# Designing a minibinder against FliL

The target, flagellar protein FliL from Posidoniimonas, poses a problem of mixed chemistry. Its site is formed by strands on which aspartates and glutamates lie among arginines and aromatic rings. A binder must negotiate both signs of charge and offset the cost of displacing water from them.

Target sequence, possibly one domain of the protein: MTTSSTTRTAVAAAALLLPAAGCYDAAAMIERVRNDAIQSRLEEIDLGDFHVTLPRDETNSETTEVFVDVYGRAVRYRLADIETKLEEEDYSYRQNMLLAVRSTSNEELAEPGLGTLRKRLFEVVNTTLADTPVEQVGIEYIRLVRH

Starting sequence of the 64-residue helical binder: MNEDEFDVESMTEDQFFRLMKKLHRKLRRLRESGKDPEAAARLYRVIVRLEKRFERAMARRAAQ

Modelled complex:
């Protein structure tokens, strides 16, 4: 311990003393590395395809089918755990996602960014994932077929 | 990418959906990278044209 600490301290002190005159530059470099790491850490993950028929509402005689592809973004080191959790919870995850899409109103489907649907799906995904959450949920593609 | 590469007129709904999700994924990645906005614009036009072709094909099938 003492020998390792002294050796590390001597090397670290020498390295710190050299950049001490450029300590401001080192802080800027660390921040740049931190920002790049954050931006590069989010990876895409496939959250599944869902096909549901919406229930008719009281004012609409048409039947609407919804086809939607959902993706997420998560920290790279969580991807394997997320995929494992979704496989473990596959049936209940899929059922809850289908229910979330099925509960979507025509007003919500008309939203330019589908914000309400995305938020609802985000909540379902992260409830399933618990302590290994995704950071974001998006809709890659949605198709509505009215009959 | 060229819209003529795809025979959307012969596709089922499921086949077309799978194509569109792949193209929309590519478009999203192009837009997010910001590296080639002209490629993103070209891909968007391809997507729009494929959607129009598929809708016309579905309308023709429904009229038969």
């Amino acid at each position: 311990m003492t020998t390792s600490s002294t050796t590390r301290t001597a090397v670290a002190a020498a390295a710190l003393l050299l950049p001490a005159a450029g300590c401001y530059d080192a802080a800027a470099m660390i921040e740049r590395v931190r920002n790049d790491a954050i931006q590069s850490r989010l990876e895409e993950i496939d959250l599944g395809d869902f096909h549901v028929t919406l229930p008719r509402d009281e004012t609409n005689s048409e039947t609407t089918e919804v086809f939607v592809d959902v993706y997420g973004r998560a920290v790279r080191y969580r991807l394997a755990d997320i995929e494992t959790k979704l496989e473990e919870e596959d049936y209940s995850y899929r059922q809850n996602m289908l229910l979330a899409v099925r509960s979507t109103s025509n007003e919500e489907l008309a939203e330019p960014g589908l914000g309400t649907l995305r938020k609802r799906l985000f909540e379902v995904v992260n409830t399933t994932l618990a302590d290994t959450p995704v950071e974001q949920v998006g809709i890659e593609y949605i198709r509505l077929v009215r009959h | 990418m060229n819209e003529d590469e795809f025979d959307v007129e012969s596709m089922t709904e499921d086949q077309f959906f799978r194509l569109m999700k792949k193209l929309h994924r590519k478009l999203r990645r192009l837009r997010e990278s910001g590296k080639d906005p002209e490629a993103a614009a070209r891909l968007y036009r391809v997507i729009v044209r494929l959607e129009k072709r598929f809708e016309r094909a579905m309308a023709r099938r429904a009229a038969q």

All structures and binding effects described here are computed, not measured. Each mutant is made from, and compared with, the incumbent, the best design so far.

## 1. Glutamine in place of Glu32

If glutamine is put in place of Glu32, predicted binding falls sharply. On the binder's first helix, Glu32 forms a salt bridge with target Arg73 but also lies near the like-charged target Glu44. The neutral amide would remove both attraction and repulsion. The mutant cannot be placed confidently on the target, suggesting that the attraction matters more. The starting design remains the incumbent.

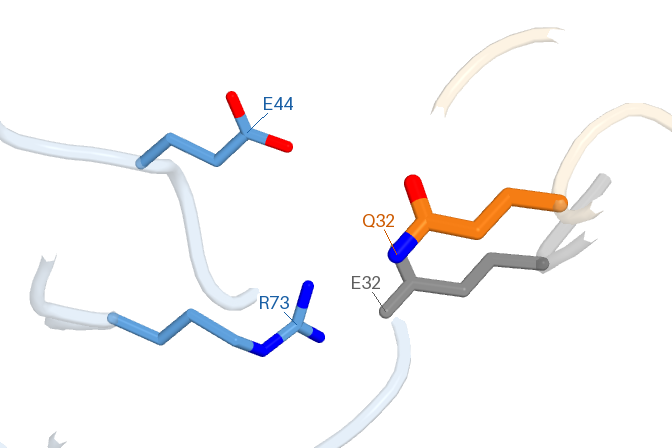
Glutamine in place of Glu32 near target Glu44 and Arg73, with the old side chain gray, the new one orange and target residues blue. Throughout, dashed lines are the polar contacts of just the one model drawn; the text follows the consensus of the predictions, so the two can differ.

## 2. Arginine in place of Glu55

With arginine in place of Glu55, the mutant is predicted to underperform the incumbent by far. Glu55, on the binder's second helix, pairs with target Arg143. Reversing its charge would set one arginine against another, which may explain why no reliable binding arrangement emerges. Glu55 stays.

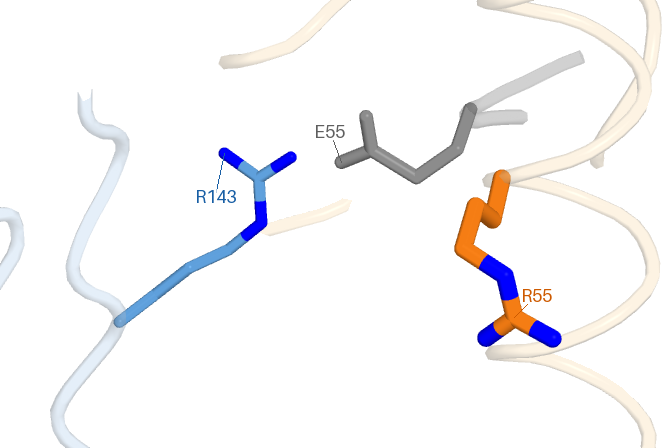
Arginine in place of Glu55, with target Arg143.

## 3. Serine in place of Glu51

The binder receives serine in place of Glu51, and the computed outcome is a steep decline. This second-helix glutamate only grazes target Tyr141, yet the mutant's position on the target becomes uncertain. So faint a contact does not explain the loss. The replacement is dropped.

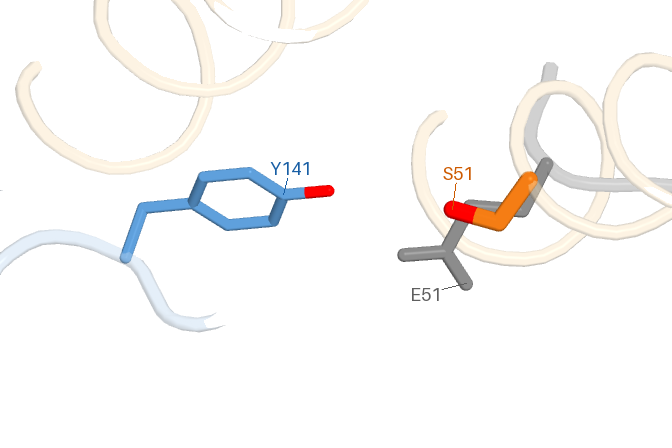
Serine in place of Glu51, with target Tyr141.

## 4. Lysine in place of Glu55

The verdict on lysine in place of Glu55 is greatly reduced binding in the model. Lysine, like arginine, puts positive charge where a carboxylate paired with target Arg143, and again no dependable complex results. Their shared charge is the likely cause, and the incumbent stands.

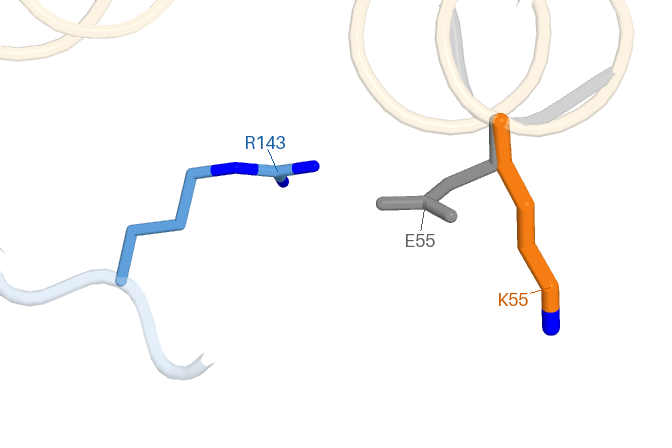
Lysine in place of Glu55, laid onto the earlier design's pose, with target Arg143.

## 5. Alanine in place of Arg28

Once alanine is introduced in place of Arg28, the binder is expected to be far weaker. From the first helix, Arg28 bridges to target Glu44 and Glu140 and rests against Tyr71, despite the nearby positive charge of target Arg73. A methyl group has neither the reach nor the charge for this role, and the mutant finds no convincing position. Arg28 is retained.

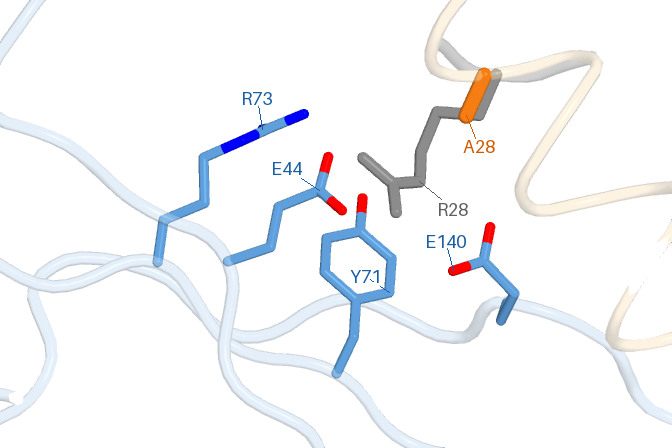
Alanine in place of Arg28, laid onto the earlier design's pose, with target Glu44, Tyr71, Arg73 and Glu140.

## 6. Histidine in place of Phe54

If histidine is introduced in place of Phe54, the predicted verdict is essentially no change. The phenyl ring, on the second helix, lies against target Arg143, whereas the smaller, more polar imidazole only brushes it. Elsewhere, binder Lys21 gains contact with target Tyr141, while binder His24 loses contact with target Glu140. Close packing at position 54 therefore seems dispensable, but with no advantage to the mutant, Phe54 stays.

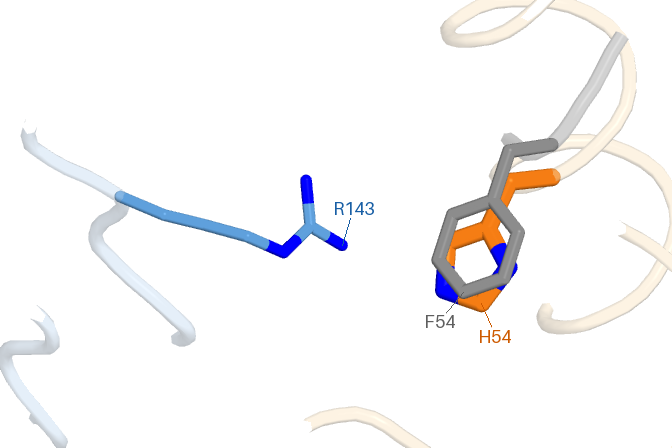
Histidine in place of Phe54, with target Arg143.

## 7. Histidine in place of Arg25

If histidine is put in place of Arg25, modelled binding goes down. This first-helix arginine forms salt bridges with target Asp69 and Glu140. Histidine preserves the packing and backbone hydrogen bond with Glu140, but offers a further hydrogen bond instead of the bridges. A short, mostly neutral ring apparently serves this acidic patch less well, so Arg25 remains.

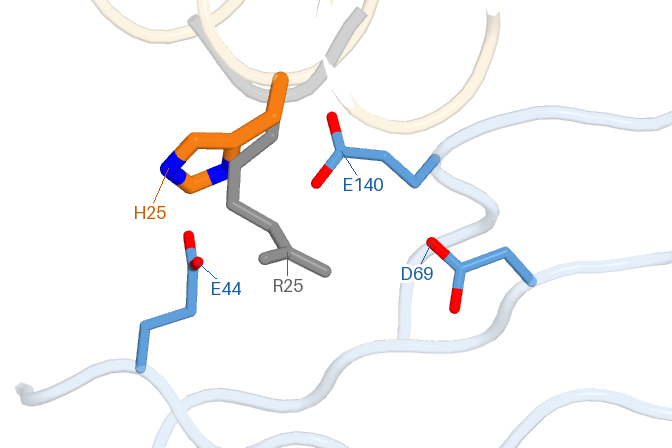
Histidine in place of Arg25, with target Glu44, Asp69 and Glu140.

## 8. Leucine in place of Met20

The mutant with leucine in place of Met20 falls far behind the incumbent in predicted binding. Met20, on the first helix, nestles against target Tyr141, and the mutant's placement is unreliable. Both side chains are hydrophobic, so branched leucine may simply fit the ring less well than flexible methionine. Met20 is kept.

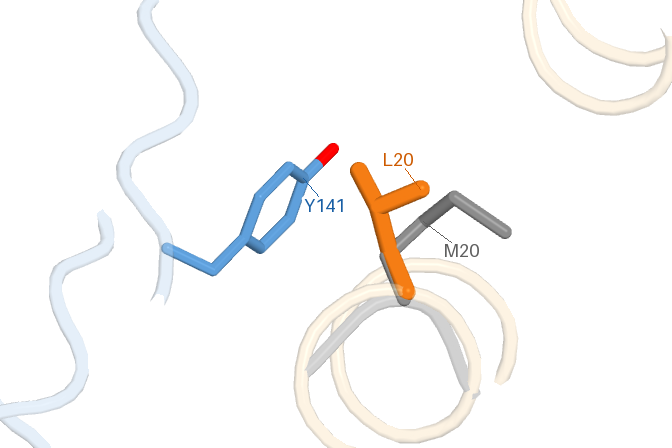
Leucine in place of Met20, laid onto the earlier design's pose, with target Tyr141.

## 9. Aspartate in place of Glu55

The binder receives aspartate in place of Glu55, and the computed outcome is an improvement. Unlike arginine and lysine, aspartate conserves the negative charge, and the salt bridge with target Arg143 persists. Binder Glu51 also gains a hydrogen bond to target Tyr141. The shorter acid may let the second helix settle more favorably. This mutant becomes the incumbent, and Asp55 is carried forward.

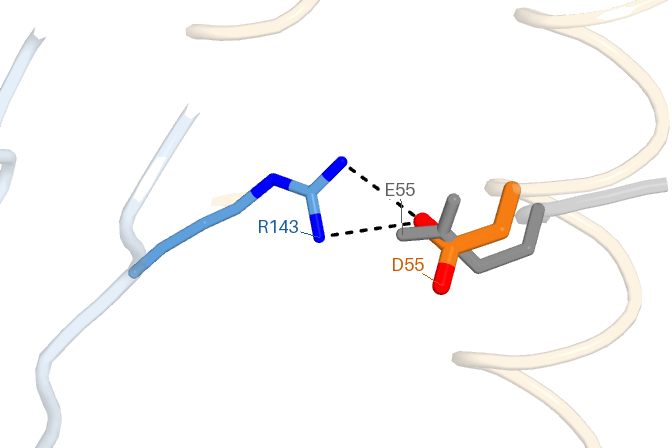
Aspartate in place of Glu55, with target Arg143.

## 10. Methionine in place of Phe16

The verdict on methionine in place of Phe16 is much weaker predicted binding. In the incumbent, this first-helix ring lies against target Arg143, and without it no trustworthy complex emerges. A flat aromatic face may support the arginine, or brace the binder's own helices, better than a flexible chain can. Phe16 stays.

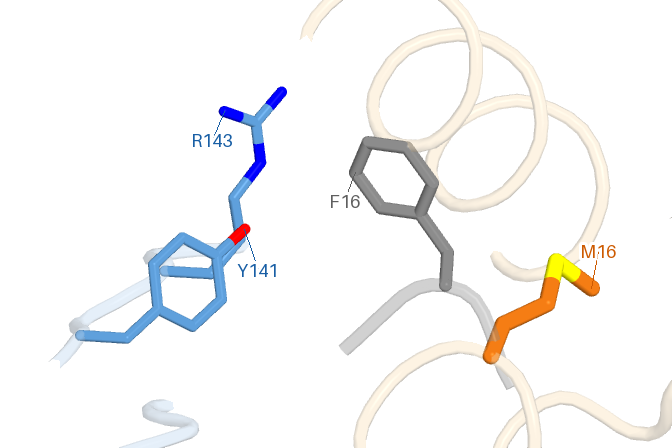
Methionine in place of Phe16, with target Tyr141 and Arg143.

## 11. Methionine in place of Lys21

Once methionine is introduced in place of Lys21, the binder is predicted to hold far less tightly. Lys21, on the first helix, both packs against and forms salt bridges with target Asp49 and Asp69. Methionine keeps only the packing. Binder Arg18 picks up a bridge to Asp49, but binder Arg25 loses the one it makes in the incumbent to target Asp46, and binder His24 loses contact with target Glu140. Covering carboxylates with an uncharged chain is probably costly. The incumbent is unchanged.

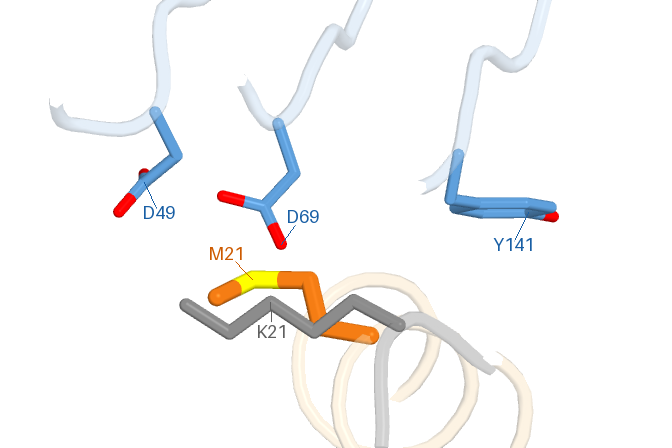
Methionine in place of Lys21, with target Asp49, Asp69 and Tyr141.

## 12. Arginine in place of His24

If arginine is introduced in place of His24, the computed verdict is severe impairment. His24, on the first helix, sits against target Glu140 and Tyr141. Although arginine could in principle pair with the glutamate, the mutant has no well-defined binding position. The long side chain may crowd this spot, and it is not adopted.

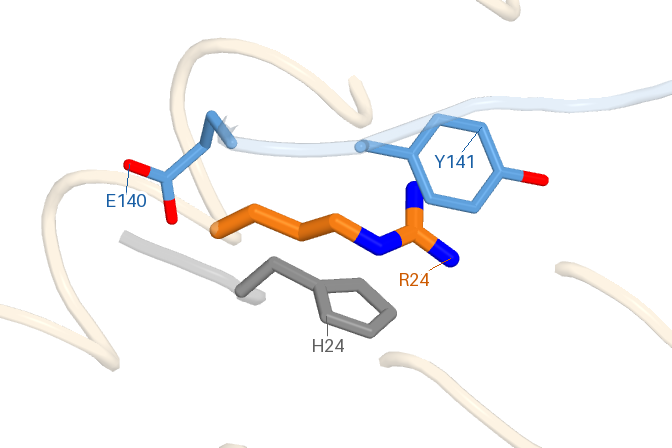
Arginine in place of His24, with target Glu140 and Tyr141.

## 13. Valine in place of Arg28

If valine is put in place of Arg28, expected binding drops steeply. Like alanine, valine cannot form the arginine's salt bridges with target Glu44 and Glu140, and the complex is again uncertain. Modest hydrophobic bulk appears to be no substitute for length and charge. Arg28 remains.

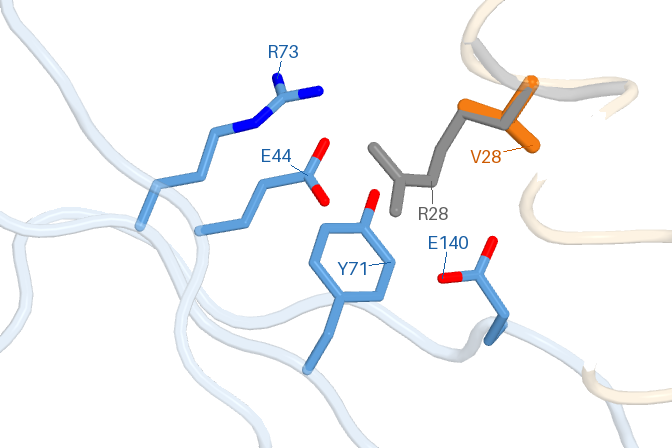
Valine in place of Arg28, laid onto the earlier design's pose, with target Glu44, Tyr71, Arg73 and Glu140.

## 14. Arginine in place of Lys21

With arginine in place of Lys21, the mutant trails the incumbent by a wide predicted margin. The salt bridges with target Asp49 and Asp69 survive, as does packing against Asp69, but packing against Asp49 disappears. This small difference hardly accounts for so large a loss. Together with the methionine mutant, it suggests that both lysine's charge and its slender shape matter. Lys21 is kept.

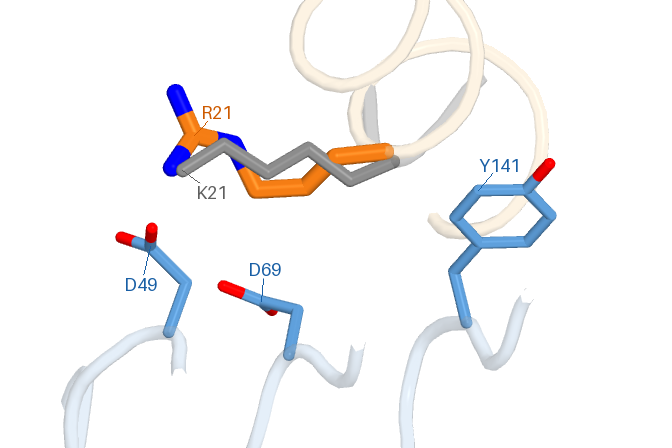
Arginine in place of Lys21, with target Asp49, Asp69 and Tyr141.

## 15. Aspartate in place of Glu51

The binder receives aspartate in place of Glu51, and the modelled outcome is a decline. The shorter acid trades the hydrogen bond to target Tyr141 for a salt bridge with target Arg143, while binder Lys21 gains contact with Tyr141. Binder Asp55 already pairs with Arg143, so another partner may add little. Serine also fared poorly here, hinting that glutamate's reach is useful. Glu51 stays.

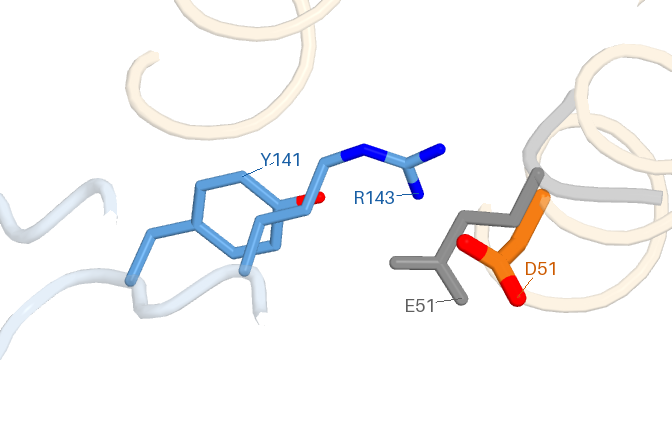
Aspartate in place of Glu51, with target Tyr141 and Arg143.

## 16. Alanine in place of His24

The verdict on alanine in place of His24 is improved binding in the model. Despite its small size, alanine still packs against target Glu140 and Tyr141, so the list of contacts does not explain the gain. Given the result with arginine, space here may be tight, and alanine's strong preference for helices may also help. This mutant becomes the incumbent.

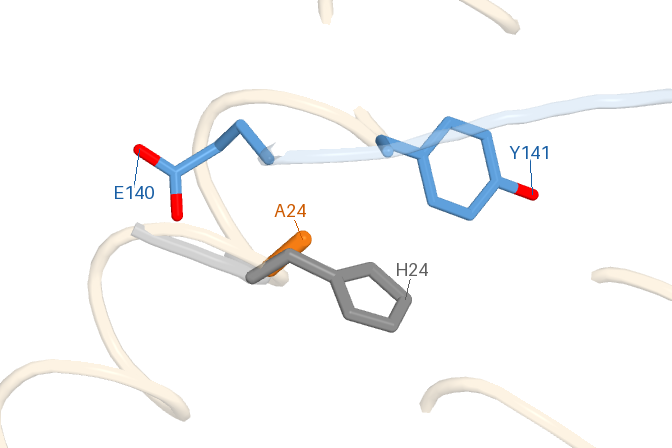
Alanine in place of His24, with target Glu140 and Tyr141.

## The resulting design

The best design overall has alanine in place of His24 and aspartate in place of Glu55. It is predicted to bind far better than the starting design, with a confidently modelled interface.

Final sequence: MNEDEFDVESMTEDQFFRLMKKLARKLRRLRESGKDPEAAARLYRVIVRLEKRFDRAMARRAAQ

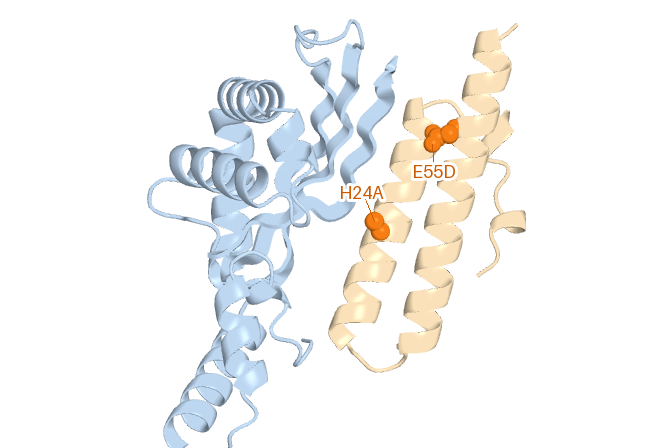
The whole final complex, with the target pale blue, the binder pale orange and side chains that differ from the start as orange spheres.

## What this target wants from a binder

The predictions favor a first helix that matches the site's charges. Binder Lys21 meets target Asp49 and Asp69, Arg25 meets Asp46 and Glu140, Arg28 meets Glu44 and Glu140, and Glu32 meets Arg73. Binder Arg29 and Glu13 also pair with target Glu44 and Arg143, respectively, though neither is tested.

For packing, the predictions favor binder Phe16 against target Arg143, with flexible Met20 and small Ala24 against Tyr141. Binder Phe17, also untested, spreads across target Asp49, Phe67, Val68, Asp69 and Tyr141. On the second helix, the favored acids are short Asp55 for target Arg143 and longer Glu51 for target Tyr141, while position 54 tolerates either phenylalanine or histidine.

The predictions argue against positive charge at binder position 55, a long side chain at 24, a shorter one at 51, and removal of charge at 21, 25, 28 or 32. Even conservative replacements, such as arginine in place of Lys21 or leucine in place of Met20, are strongly disfavored, which suggests that this site selects for shape as well as charge.